# Side chains at the interface of a minibinder and a RimI-like acetylase

The target was the ribosomal protein S18 acetylase RimI-like enzyme of Kribbella solani.

Target sequence: MDIRPYASTDLNQLIDLTIATFGPFYEDSFRPLVGDLIFTRQHGDWRGDYRKQLPGLHDPEQHKYVAVAEQGGVLAGYVAWHVDLSREHGTIELLAVGSEQRRSNLATSLCEHAFAALRAEGARYVEISTGGDAFHAPARAFYESLGCIKLPVAVYFREL

The starting design was a 65-residue minibinder: RKNYYLGFIYMSTDNVIRMYKDLRELEKRGEALPVEEFFAYKAKNKLRSRGYRVNEDTDEVKLSQ

The predicted pose of the binder on its target:
């Protein structure tokens, strides 16, 4: 398993992995939870959003980076992070691991890779976002196991 | 004055862009409360996480690629 910087030739596998990893949230968790009207207005084209947005995750001129985990030409996972230099504030937004990998080991390796890179770039703390809903429970457990401090947030929807 | 939320993970990108631009208008007029300055930064940070560049001088928001 090789953790290395993202290259543009990784994009198709990155998109496929992202959709496979997070797509079930939108279709199986969010849509049934909020109903079709709210789902359509908020995330009706979530696949298109990923295809549009993921090419821009790696943008070193803007201090945004992706590292990928590769084995035999197959992308097994990735982590995306960025830093705001003036605030010394690191952010990890996306961490995805393929279903056929031992997720805790690879997820930990990718996350520690991002922590080390953030430290080297001058970040003094890191913020990590995940959801409070049931789909995101494994992510919350993972970050808590790393000693991350949880700040809970609630979001409410209501049709009028 | 709008209420703002820390639940950006669930917010559509179009909504985050609108929130950012609205909050930046308040900041540029010198009318932003400290919490609104904080949410402007949080919105910018979320857009960067979603593959965007944010120009704080012009408030232009565009995809990095």
């Amino acid at each position: 398993m090789d953790i290395r910087p993202y290259a543009s030739t990784d994009l198709n596998q990155l998109i496929d992995l992202t959709i496979a990893t997070f797509g079930p949230f939108y279709e199986d968790s969010f849509r049934p939870l909020v109903g079709d009207l709210i789902f359509t207005r908020q995330h009706g084209d979530w696949r298109g959003d990923y295809r549009k947005q993921l090419p821009g995750l790696h943008d070193p001129e803007q201090h945004k980076y992706v590292a990928v985990a590769e084995q035999g030409g197959v992308l097994a996972g990735y982590v995306a992070w960025h830093v705001d230099l003036s605030r010394e504030h690191g952010t990890i937004e996306l961490l995805a691991v393929g279903s056929e990998q031992r997720r805790s080991n690879l997820a930990t390796s990718l996350c520690e890779h991002a922590f080390a890179a953030l430290r080297a770039e001058g970040a003094r703390y890191v913020e990590i976002s995940t959801g409070g809903d049931a789909f995101h429970a494994p992510a919350r457990a993972f970050y808590e196991s790393l000693g991350c401090i949880k700040l809970p947030v609630a979001v409410y929807f209501r049709e009028l | 004055r709008k209420n703002y939320y820390l639940g950006f993970i669930y917010m559509s990108t179009d909504n985050v862009i609108r929130m950012y631009k609205d909050l930046r208008e308040l900041e540029k007029r010198g009318e932003a409360l400290p919490v609104e300055e904080f949410f402007a930064y949080k919105a910018k940070n979320k857009l960067r996480s979603r593959g965007y560049r944010v120009n704080e001088d012009t408030d232009e928001v565009k995809l990095s690629q």

An early binder loop set Y10 against the target's F25 and V155. The binder's second helix ran across a target sheet bearing H82, D84, T91, E93 and E127, and its short strands and tail met the stretch from K52 to K64. All structures and binding changes described here were computed, not measured. Each round introduced one binder mutation into the incumbent, the best design up to that point.

## Round 1: K42R

K42, in the binder's second helix, formed a salt bridge with the target's E127. The K42R variant was predicted to bind no differently from the incumbent. Arginine kept the bridge, as suits an exchange of one long cation for another, and the starting design stayed in place.

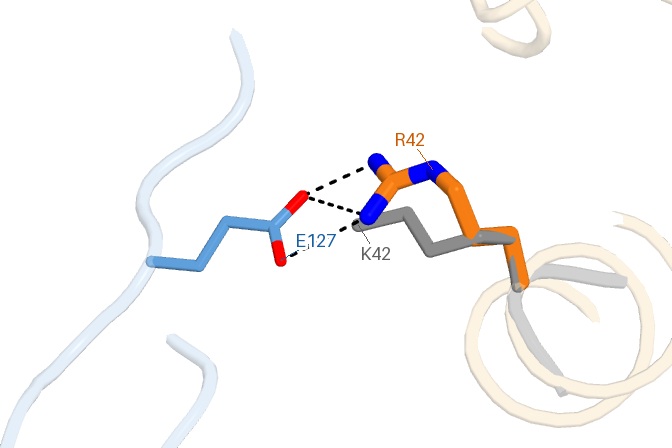
K42R beside the target's E127, with the old side chain gray, the new one orange and target residues blue. Only one of the repeated predictions is pictured each time, with dashes for its possible hydrogen bonds; the description keeps to bonds found in a majority of the models.

## Round 2: M11S

The binder's loop residue M11 only grazed the target's Q42 and H43. Against the incumbent, M11S left predicted binding unchanged and was not kept. Serine grazed the same residues, and although some packing disappeared elsewhere, methionine's bulk seemed dispensable.

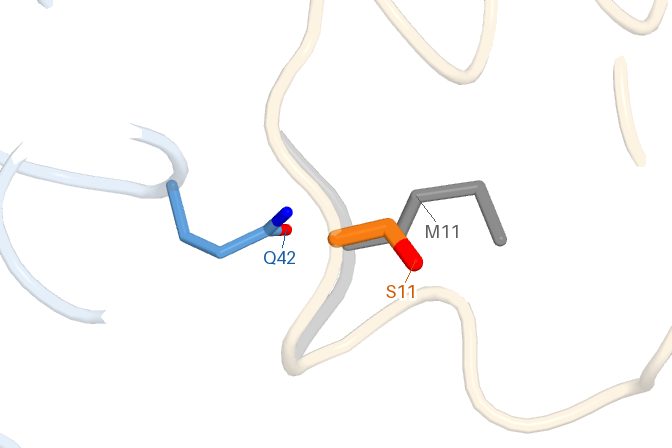
M11S with the target's Q42.

## Round 3: Y41F

Y41, in the binder's second helix, rested against the target's D84, R87 and H89 and hydrogen-bonded to H89. For Y41F, the computed result was parity with the incumbent, which remained. Phenylalanine preserved the packing without the hydrogen bond, suggesting that the hydroxyl contributed little.

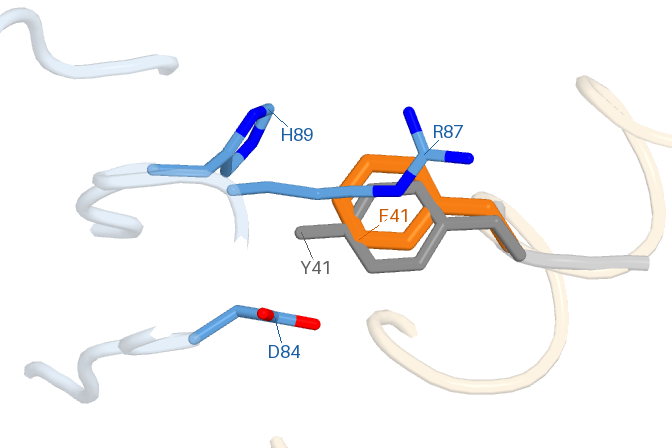
Y41F among the target's D84, R87 and H89.

## Round 4: M19Q

M19, in the binder's first helix, had no lasting contact with the target. The M19Q variant was a stronger predicted binder and became the incumbent. Glutamine made no steady contact either, while the binder's Y10 gained packing against the target's F157 and its L6 left the target's V153. The benefit was presumably indirect; these contacts did not explain it.

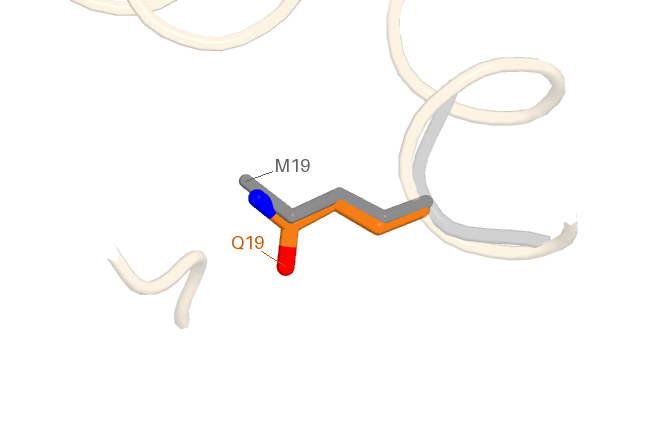
M19Q, with no target residue near enough to be drawn.

## Round 5: R48Q

R48, in the binder's second helix, lay against the target's K64 and H82 and hydrogen-bonded to H82 and the backbone of Q62. R48Q was predicted to make a poorer binder and was set aside. Glutamine retained the packing and a main-chain bond to K64 but lost the bonds to Q62 and H82. Arginine's reach and multiple donors were probably needed to span those partners.

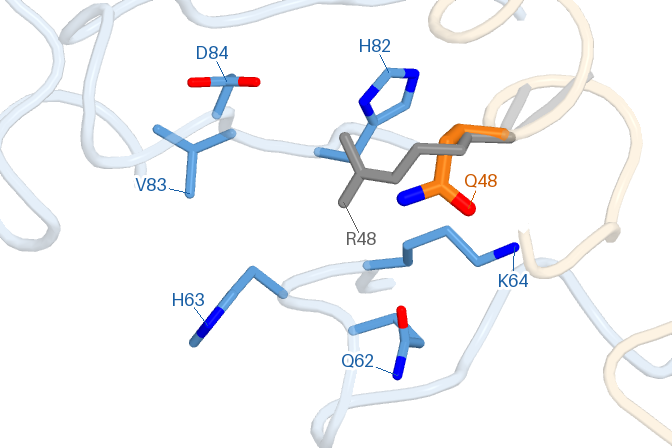
R48Q with the target's Q62, K64, H82 and their neighbors.

## Round 6: R53K

R53, on the binder's first strand, formed salt bridges with the target's D59 and E61 and leaned on Q62. For R53K, the model gave a large loss relative to the incumbent. Lysine held no steady contact, and the binder's T13 and K44 also lost polar partners. Charge alone evidently did not suffice, perhaps because arginine's broad guanidinium group can engage neighboring carboxylates together.

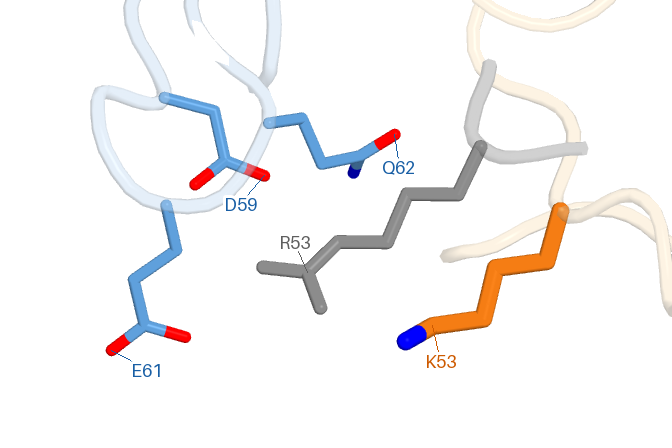
R53K facing the target's D59, E61 and Q62.

## Round 7: K62L

K62, on the binder's second strand, made no sustained target contact. The K62L variant matched the incumbent in predicted binding and was not adopted. Leucine also stayed clear of the target, which probably explained why removing the charge mattered so little.

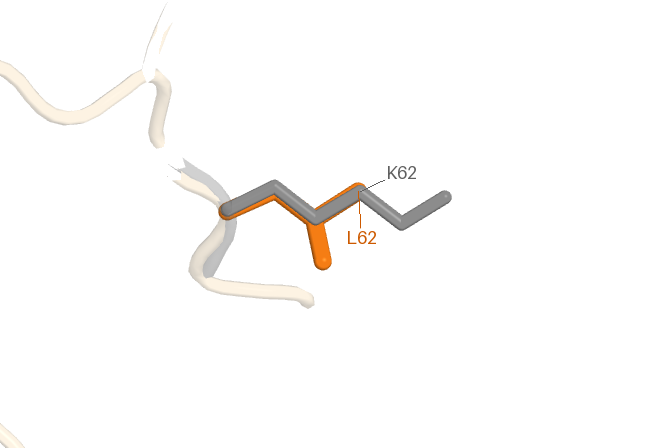
K62L, with no target residue within drawing range.

## Round 8: K42M

K42M put an uncharged chain of similar length in place of the binder lysine paired with the target's E127. Modelled binding was unchanged, and the incumbent stood. Methionine merely brushed E127, so the bridge appeared to add little, possibly because water competes well for such charges.

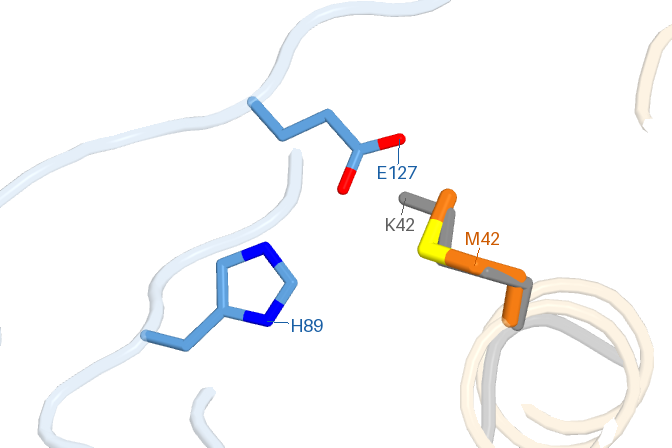
K42M near the target's H89 and E127.

## Round 9: M11P

M11P altered the binder loop where methionine lightly touched the target's Q42 and H43. The predicted result was a loss relative to the incumbent. Proline just reached Q42, the pose shifted, and the binder's I9 and Y10 lost packing against the target's T130 and its F25 and F30, respectively. Since serine had been tolerated, proline's constrained backbone was the likely cause.

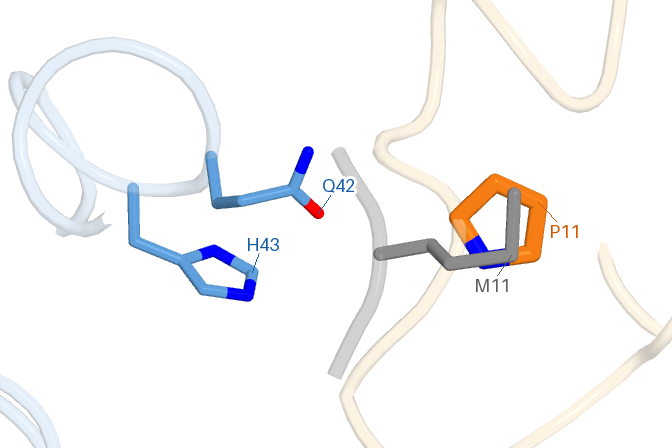
M11P beside the target's Q42 and H43.

## Round 10: R53D

R53D reversed the charge of the binder residue bridging the target's D59 and E61. This variant was predicted to bind far more weakly than the incumbent. Aspartate found no steady partner, and the binder's T13, K44 and N45 lost polar contacts. Repulsion may have contributed, but lysine's similar fate pointed to the loss of arginine itself.

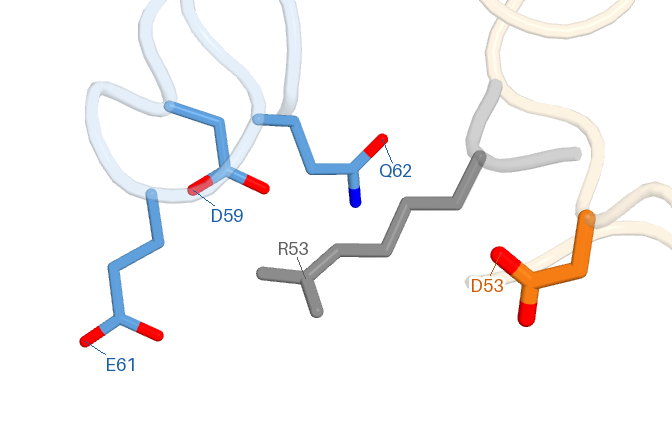
R53D opposite the target's D59, E61 and Q62.

## Round 11: G7Y

The binder's loop residue G7 skimmed the target's V153 and V155. G7Y was predicted to leave a poorer binder and was dropped. Tyrosine did settle against V153, so the contacts did not account for the loss; the loop may have depended on glycine's conformational freedom.

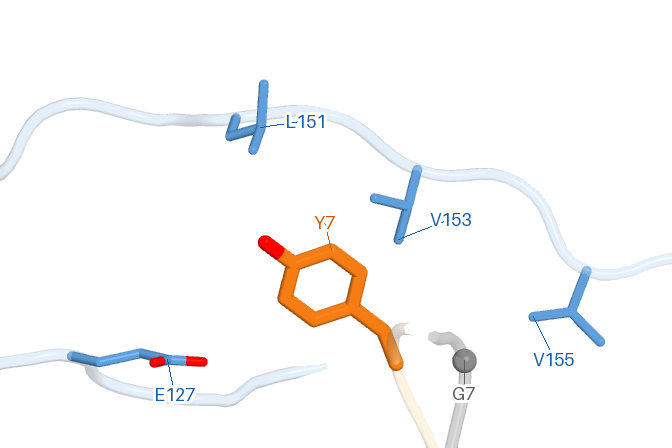
G7Y with the target's E127, L151, V153 and V155.

## Round 12: K42N

K42N swapped the binder lysine that bridged to the target's E127 for a short, neutral amide. The computed result was parity, and lysine stayed. Asparagine had no steady contact, but the binder's K46 picked up E127 and bonded to the target's S129. Compensation was possible, though methionine had been tolerated without that replacement bridge.

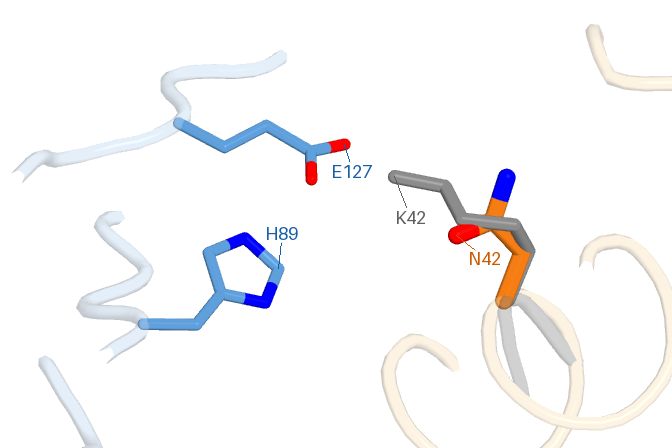
K42N near the target's H89 and E127.

## Round 13: R50I

R50, at the end of the binder's second helix, made only glancing contact with the target's H43, Q53 and L57. The R50I variant was a stronger predicted binder and became the incumbent, carrying M19Q with it.

Isoleucine still only grazed Q53 and L57. Elsewhere, the binder's M11 gained packing against the target's F157 and its Y52 bonded to Q53, while its Y10 lost a backbone bond to H43. A compact nonpolar residue may have let the surroundings settle better than a long, unpaired cation had.

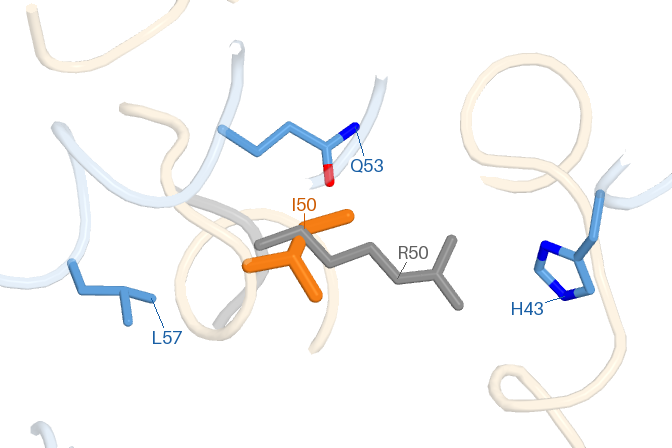
R50I among the target's H43, Q53 and L57.

## Round 14: G51L

G51, in the binder loop following that helix, lay just within reach of the target's Q53, G56, L57 and K64. G51L was predicted to leave a far poorer binder. The model could not place this variant with confidence, so its contacts were unknown. Leucine probably lacked room, or disfavored a backbone turn accessible to glycine.

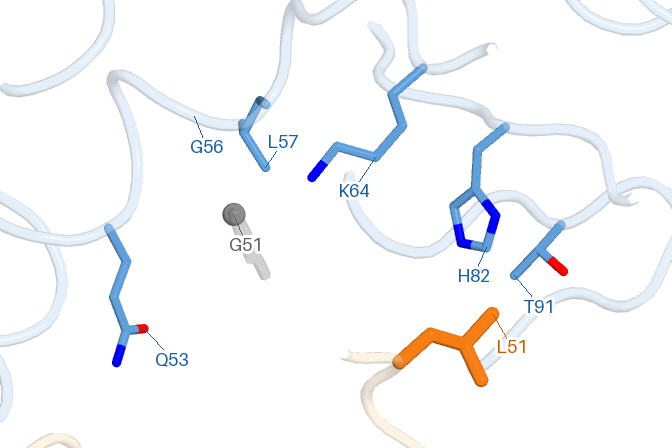
G51L, laid onto the earlier design's pose, with the target's Q53, G56, L57, K64, H82 and T91.

## Round 15: I50Y

The binder's I50 lightly touched the target's Q53 and L57. For I50Y, the prediction was a loss, and isoleucine was retained. Tyrosine pressed against the target's Q53, E93 and L94 and hydrogen-bonded to E93, but the M11 and Y52 contacts gained in round 13 vanished, along with a backbone bond from the binder's I9 to the target's H43. The larger ring seemed to make local contacts at the expense of the wider fit.

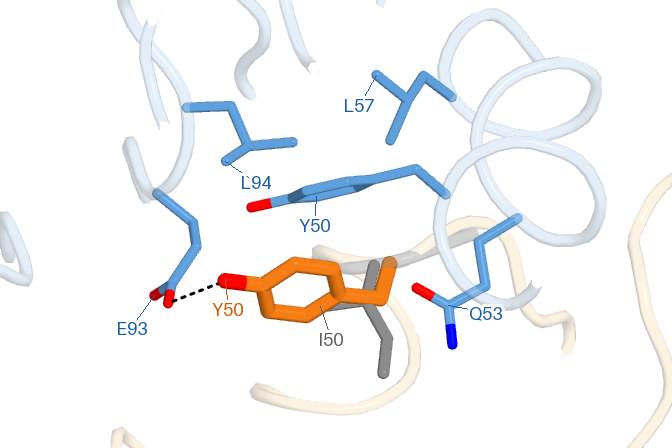
The binder's I50Y with the target's Y50, Q53, L57, E93 and L94.

## Round 16: S64F

S64, in the binder's tail, lay against the target's G56 and D59 and hydrogen-bonded to D59 and K64. The S64F variant was level with the incumbent in predicted binding and was not kept. Phenylalanine gave up the hydrogen bonds and extended the packing to P55, a trade that may have roughly balanced.

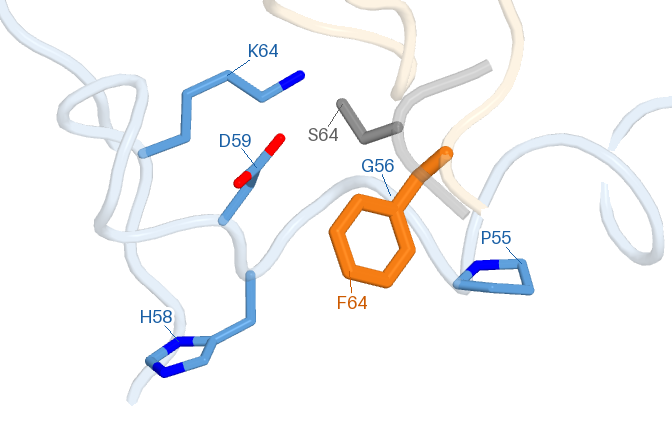
S64F alongside the target's P55, G56, H58, D59 and K64.

## Round 17: N15H

N15, in the binder's first helix, hydrogen-bonded to the target's Q42. N15H left expected binding unchanged, and the incumbent remained. Histidine made no lasting contact, suggesting that this bond was of little consequence.

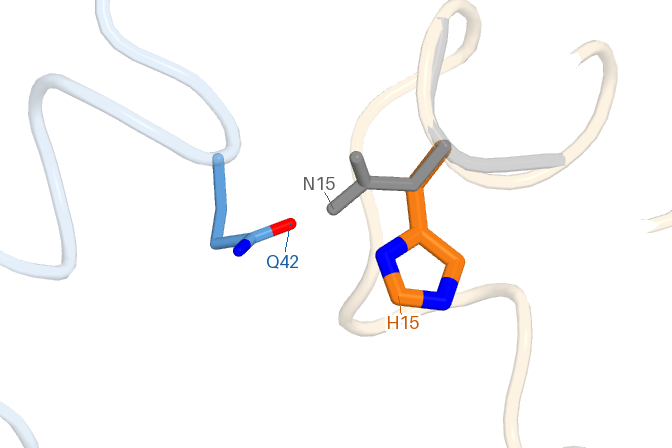
N15H near the target's Q42.

## The final design

The best design combined M19Q and R50I. It had a confidently modelled interface and was predicted to bind far better than the starting design.

Final sequence: RKNYYLGFIYMSTDNVIRQYKDLRELEKRGEALPVEEFFAYKAKNKLRSIGYRVNEDTDEVKLSQ

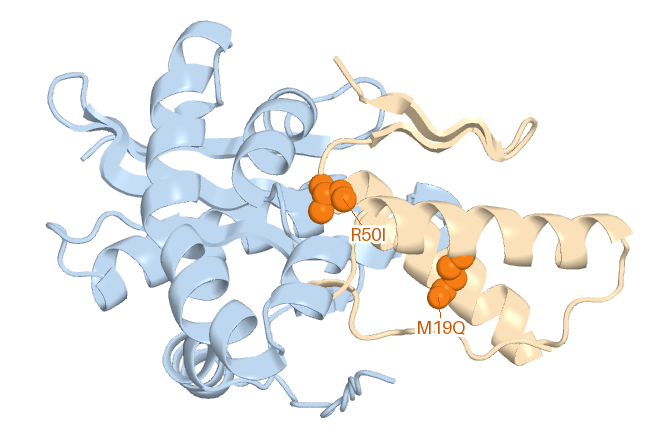
The final complex, with the target pale blue, the binder pale orange and the side chains changed from the start as orange spheres.

## What the target asked of a binder

The predictions favored arginine at binder position 53, facing the target's D59 and E61, and at 48, reaching the target's Q62 and H82. The binder's Y10 sat among the target's F25, F30, V155 and F157 and bonded to G132 and D133, although no mutation tested its importance. Compact, nonpolar isoleucine was preferred at binder position 50, and glutamine over methionine at 19, away from the interface.

Binder positions 15, 42, 62 and 64 tolerated the substitutions tried, as did 41 with its ring preserved. The predictions argued against replacing either key arginine, putting proline at 11, or adding bulk at 50 or at glycines 7 and 51, even where the larger side chain made new contacts.